# Side-chain replacements in a nanobody against SecB

The target was preprotein translocase subunit SecB.

Target sequence: MNVIGFNFTKIEASRSQEFKPGFTITTDIEFTDVREHALDVLKDGQAMIVSFLYRINYKDKKKDIATVYFEGDITLSVSKEEAKDITKQWKKRKLPNSFKIPFFNLILKKCTPKALIIEEDIGIPNHLPLPKIGPGQAPQEDEE

Starting nanobody (binder), numbered sequentially rather than by an antibody scheme: EVQLVESGGGLVQAGGSLRLSCVASGININLIPMAWYRQPPGNERDWVATIFSKDELYADSVKGRFTVSRDNAKNTLYLQMNSLEPEDTATYYCWDDYNEIWGQGTLVTVSS

Backbone model:
Amino acid sequence: MNVIGFNFTKIEASRSQEFKPGFTITTDIEFTDVREHALDVLKDGQAMIVSFLYRINYKDKKKDIATVYFEGDITLSVSKEEAKDITKQWKKRKLPNSFKIPFFNLILKKCTPKALIIEEDIGIPNHLPLPKIGPGQAPQEDEE
Amino acid sequence: EVQLVESGGGLVQAGGSLRLSCVASGININLIPMAWYRQPPGNERDWVATIFSKDELYADSVKGRFTVSRDNAKNTLYLQMNSLEPEDTATYYCWDDYNEIWGQGTLVTVSS
């Protein structure tokens, strides 16, 4: 299976006027649709689209006090055998397990940079740590 | 910096059980995909299990015998290995699938 496209279809964020420290953060990824792409794939392939949502929730107890939310489409080039398996499993609203891990990683790689920027823009703490420089990391300090 | 430290490996007889632990620092493992891999002697690393969101995924060779879990308060990933077989002998690695970071590994030896 090859990923040949990734497109956001919705990017949303909100923060409660009552936002305060002491929250917990949860995330959720759901796959919301699977369909054949009209685009003709050369040779023995099939183009498919898998739609997802990805939600980052800041919670005070059980109440959402901030949310960063994405919807998007992943476009795949797959074999006809893979397409049959994907379609079969989607009838039961499932995806092949072999596709989930690559999809999770792709969604996280595409969404996380935007989420970090949005979190700063709306004044909520980043949900994942930013890179930091530790003591003794500067190259000139270790010159021999 | 993200660091992963595995423990709990050792020598066990076939049919026995072990629980592996992977203590993570520098990242909240609740928010990213975390995995176990294993490398049998002289072979490549094989995927064992992955946990993320509400999903736990297993290789066919370990399904029903191994359970991946996490304790978010301790930021620790676990692998419960039951009904161990000599073919399960390997170095087991914790894998941060998001940052692409390996732990140092813990050796499991299953004797017949």

All structures and changes in binding were predicted computationally, and none was confirmed by measurement.

## 1. I27L+L57I

Incorporating I27L+L57I was predicted to leave affinity about the same, so the starting design remained the baseline. In CDR2, binder I57 retained the leucine's contacts with target N97, K100 and I101. In CDR1, L27 only grazed target P129, where isoleucine had packed, while binder I32 gained contact with target L128. These small shifts may have offset each other.

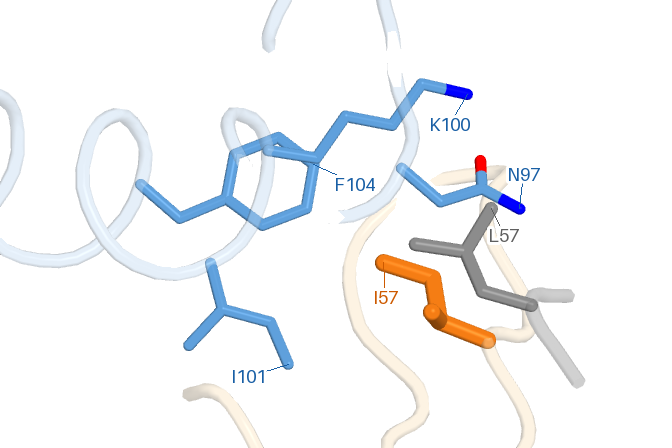
L57I beside target N97, K100, I101 and F104, with the old side chain gray, the new one orange and target residues blue. In every panel, a dashed line is a polar contact in that particular model; the text goes by what most predictions agree on, which may be fewer bonds.

## 2. G26I+L57F

Predicted binding after G26I+L57F was worse than that of the baseline. Binder G26 had brushed target P129, and L57 had rested against target helix residues N97, K100 and I101. Both replacements added bulk, but the variant could not be placed reliably, leaving the cause unresolved.

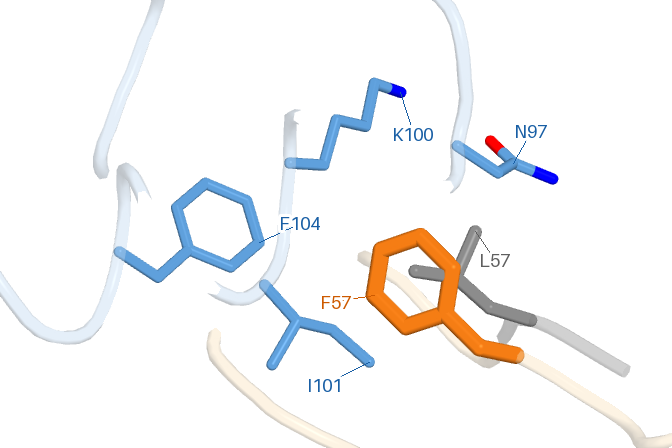
L57F beside target N97, K100, I101 and F104.

## 3. Y98Q+E100N

For Y98Q+E100N, binding was expected to be weaker than the baseline's. In CDR3, Y98 had lain against target T112 and L128, whereas E100 had no consistent partner. No dependable structure emerged. Exchanging an aromatic ring for a polar amide plausibly cost nonpolar packing, although E100N may also have contributed.

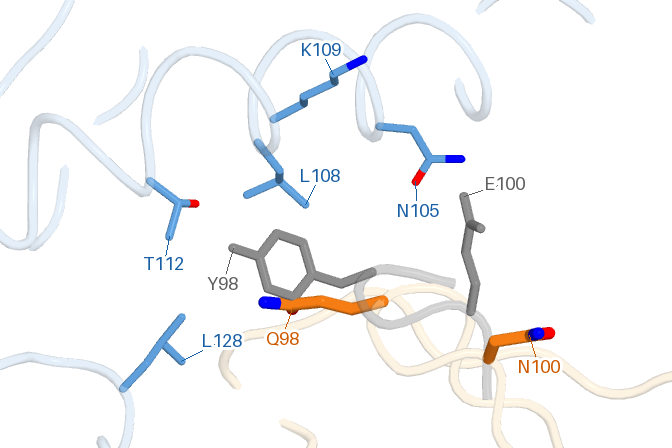
Y98Q+E100N with target N105, L108, K109, T112 and L128.

## 4. I27R+Y98V

The I27R+Y98V variant was predicted to bind far less tightly than the baseline. Binder I27 had contacted target P129, and Y98 had contacted target T112 and L128. The new arrangement was uncertain, but charged arginine may have suited the proline poorly, and valine may have been too short to replace the ring.

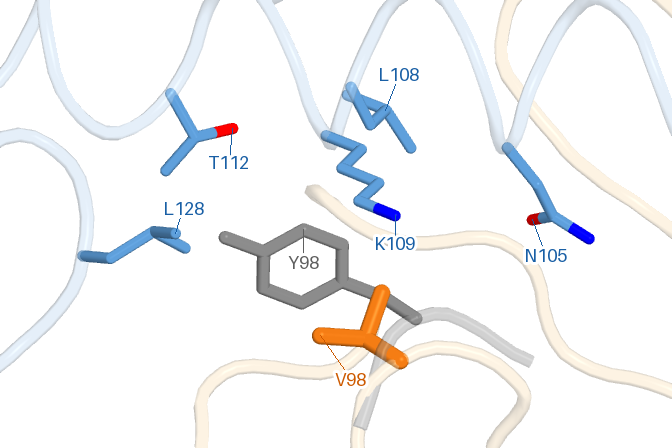
Y98V with target N105, L108, K109, T112 and L128.

## 5. G26A+D97G

Introducing G26A+D97G left computed affinity essentially unaltered, and the pair was not kept. Binder A26, like glycine, only skimmed target P129. G97 lost the aspartate's hydrogen bond to target N105, and binder T50 lost contact with target I101. Binder Y98 left target T112 but packed against P129 and hydrogen-bonded to its backbone, which may have compensated.

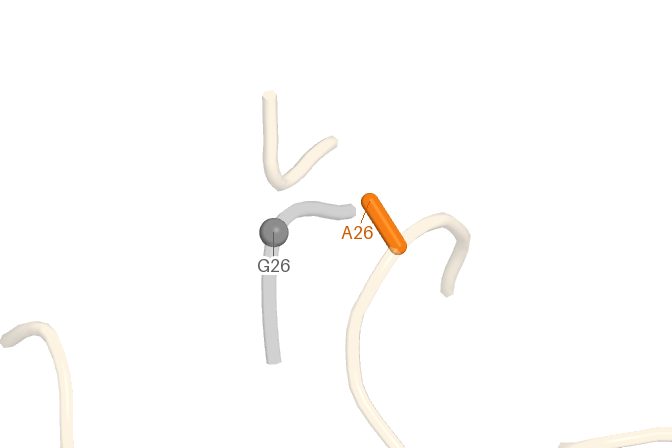
G26A, with no target residue close enough to be drawn.

## 6. L57R+D97Y

Modelled binding after L57R+D97Y was far worse than that of the baseline. Arginine put a positive charge where leucine had met target K100 and I101, possibly repelling the lysine. Tyrosine put a large ring where aspartate had bonded to target N105. Without a reliable complex, neither repulsion nor crowding could be established.

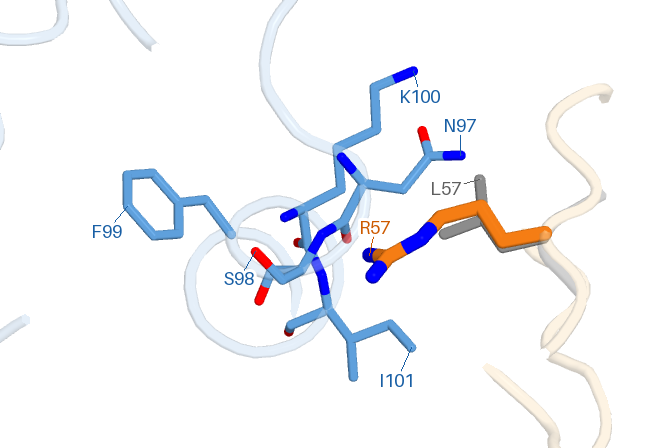
L57R laid onto the earlier design's pose, with target N97, S98, F99, K100 and I101.

## 7. W95H+Y98F

For W95H+Y98F, binding was expected to be stronger, and this variant became the baseline. Binder F98 kept the tyrosine's contacts with target T112 and L128 and added L108. Removing the hydroxyl plausibly suited this leucine-rich patch. Neither residue at binder position 95 made lasting target contact, but an indirect contribution from W95H could not be excluded.

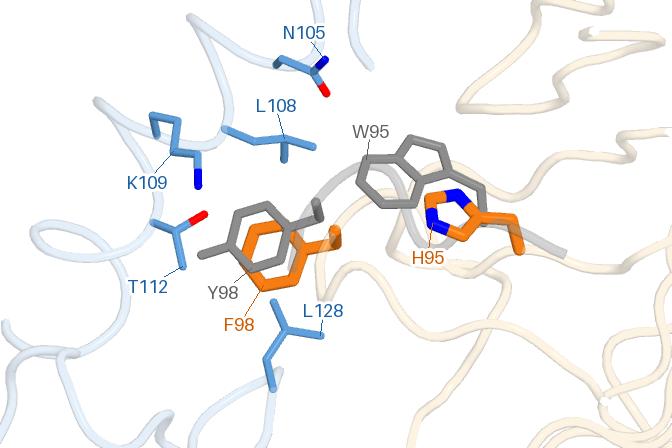
W95H+Y98F with target N105, L108, K109, T112 and L128.

## 8. N28K+L57F

The N28K+L57F variant was predicted to bind less tightly than the baseline. Binder F57 reached target F104 in addition to N97, K100 and I101. However, K28 lost the asparagine's marginal contact with target I25, and binder T50 no longer met target I101. Any benefit from the added aromatic contact was apparently outweighed.

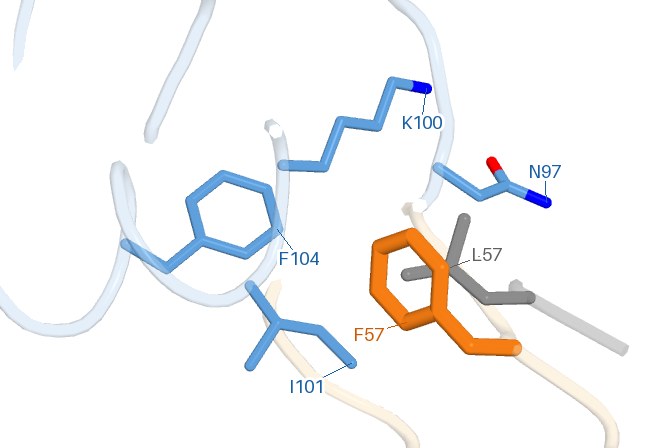
L57F near target N97, K100, I101 and F104.

## 9. L31A+L57F

Incorporating L31A+L57F boosted predicted affinity, and both replacements were carried forward. Binder L31 had packed against target I25, T26, T27 and L128, whereas A31 made a backbone hydrogen bond to target T27. Binder N30 gained packing on target T26 and a backbone-to-backbone bond with T27, and binder N28 settled against target I25. The smaller alanine may have let CDR1 lie closer to this strand.

Binder F57 again reached target F104, while binder W47 and T50 lost target I101, and binder F98 lost target L108. The contrast with step 8 suggested that the accompanying replacement mattered, but L57F was never tested alone.

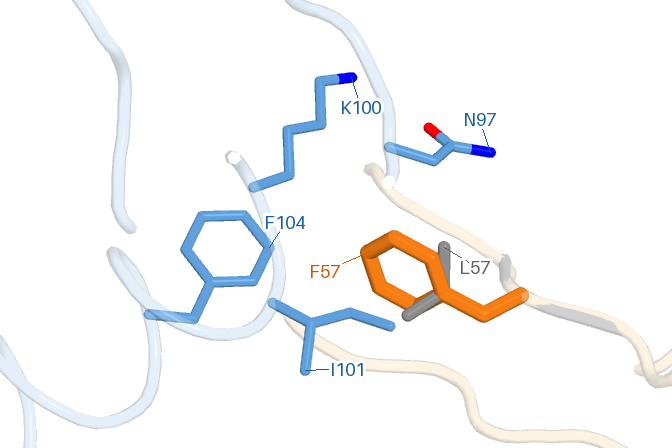
L57F with the old binder laid onto the new pose, beside target N97, K100, I101 and F104.

## 10. S53F

Predicted binding after S53F was far worse than that of the baseline. Binder S53 had nestled against target D28 and hydrogen-bonded to both D28 and the I29 backbone. The variant had no trustworthy placement. A phenyl ring could not supply the serine hydroxyl's bonds and was probably too large for the site.

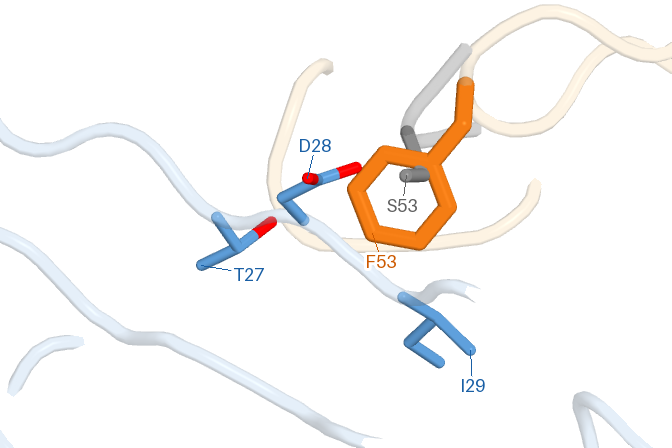
S53F beside target T27, D28 and I29.

## 11. S53E

For S53E, binding was expected to be far weaker than the baseline's. The complex was again poorly defined. Glutamate probably disrupted the serine's close hydrogen bonds and brought a like charge toward target D28. Together with step 10, this suggested a need for a small, neutral, polar side chain.

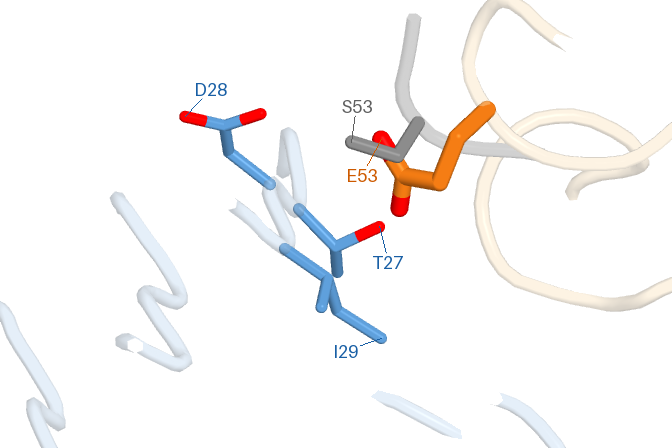
S53E beside target T27, D28 and I29.

## 12. N30G

Taken alone, N30G was predicted to tighten binding, and it joined the baseline. Binder G30 preserved the backbone bond with target T27 but gave up packing on target T26, and binder N72 lost contact with target T24. The contacts therefore did not explain the gain. Glycine may have eased the backbone conformation needed to pair with the strand.

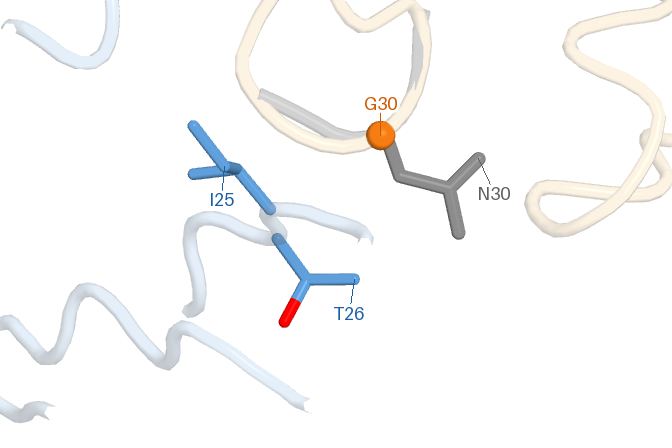
N30G beside target I25 and T26.

## 13. P33D+F98M

Introducing P33D+F98M sharply reduced computed affinity relative to the baseline. Binder P33 had lightly touched target L108, and F98 had rested on target L128. The variant's contacts could not be assigned with confidence. Replacing a rigid proline with a charged residue near leucine, losing the aromatic ring, or both could have been responsible.

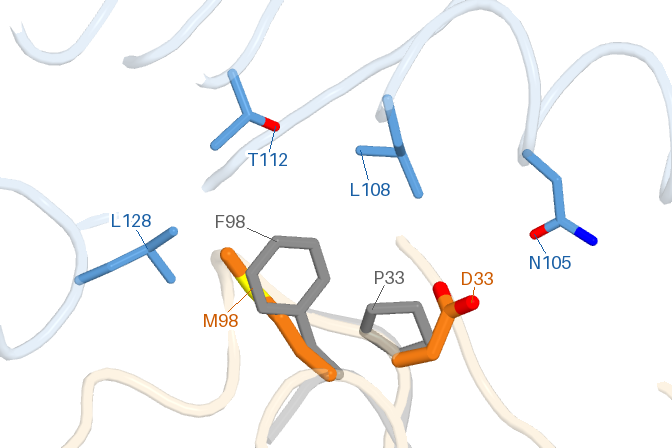
P33D+F98M laid onto the earlier design's pose, with target N105, L108, T112 and L128.

## 14. D55G

Modelled binding after D55G was far worse than that of the baseline. Binder D55 had formed a salt bridge with target K100 and packed against K100 and F104. No reliable complex was obtained. Loss of the charge pair and packing was the likeliest cause, although glycine may also have loosened CDR2.

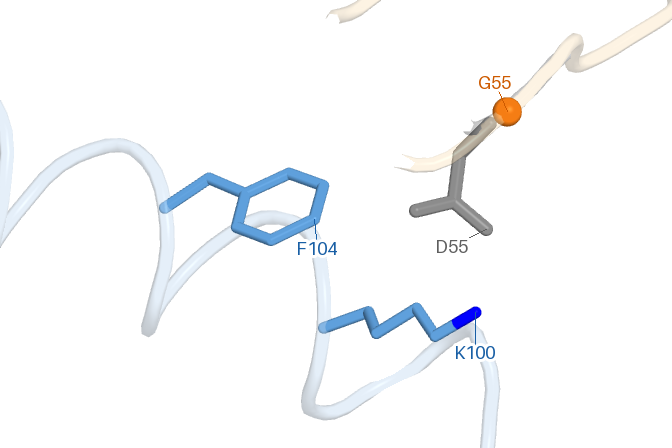
D55G laid onto the earlier design's pose, with target K100 and F104.

## 15. G30M

For G30M, binding was expected to be weaker than the baseline's, so glycine was retained. Binder M30 kept the backbone bond with target T27 and restored packing on target T26. Binder I27 and P33 also gained contact with target L128 and L108, respectively. The extra contacts did not explain the decline, but glycine's advantage over both asparagine and methionine suggested that backbone freedom mattered more here.

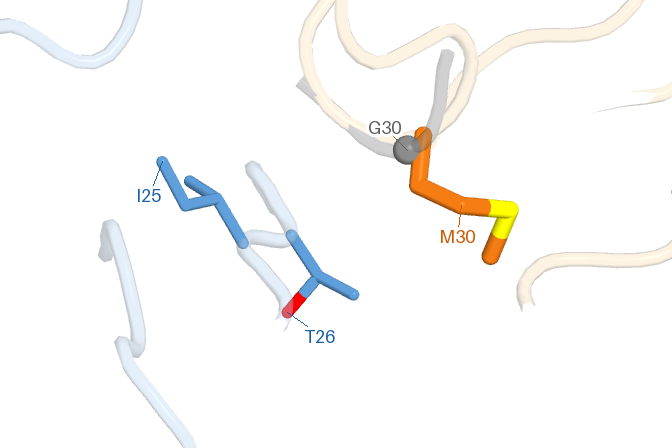
G30M beside target I25 and T26.

## Final design and target preferences

The best design, from step 12, carried N30G+L31A+L57F+W95H+Y98F. It was predicted to bind far better than the starting nanobody, with a confidently modelled interface.

Final sequence: EVQLVESGGGLVQAGGSLRLSCVASGINIGAIPMAWYRQPPGNERDWVATIFSKDEFYADSVKGRFTVSRDNAKNTLYLQMNSLEPEDTATYYCHDDFNEIWGQGTLVTVSS

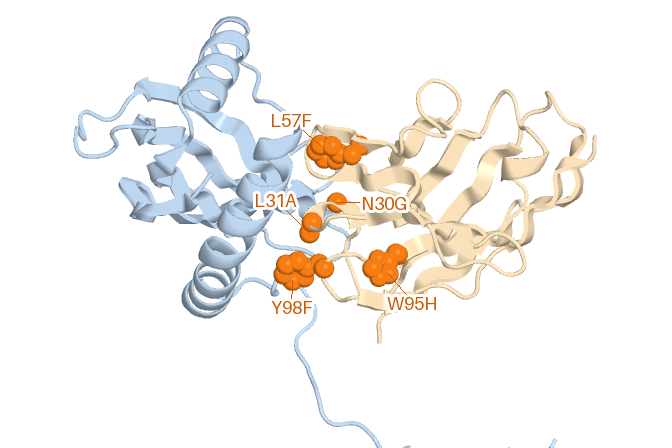
The final complex, with the target pale blue, the binder pale orange and side chains that differ from the start as orange spheres.

The predictions favored a binder anchored through CDR2. Its polar contacts came from a small hydrogen-bonding S53 at target D28 and I29, an acidic D55 opposite target K100, and a basic K54 opposite target D28 and E30. Aromatic F52 covered target T27, I29, F104 and L108, although neither F52 nor K54 was varied. Binder position 57 accepted hydrophobic side chains against the target helix, with phenylalanine favored only alongside L31A.

In CDR1, the predictions favored small residues at positions 30 and 31, with backbone hydrogen bonds to target T27, while binder I27 and N28 packed on target P129 and I25. In CDR3, they favored an aromatic residue at position 98 against target L128, though that evidence came from paired replacements.

They disfavored bulk or negative charge at binder position 53, removal of the D55 side chain, and larger residues at position 30. Less certainly, because other replacements accompanied them, they also disfavored new charges at binder positions 27, 28, 33 and 57.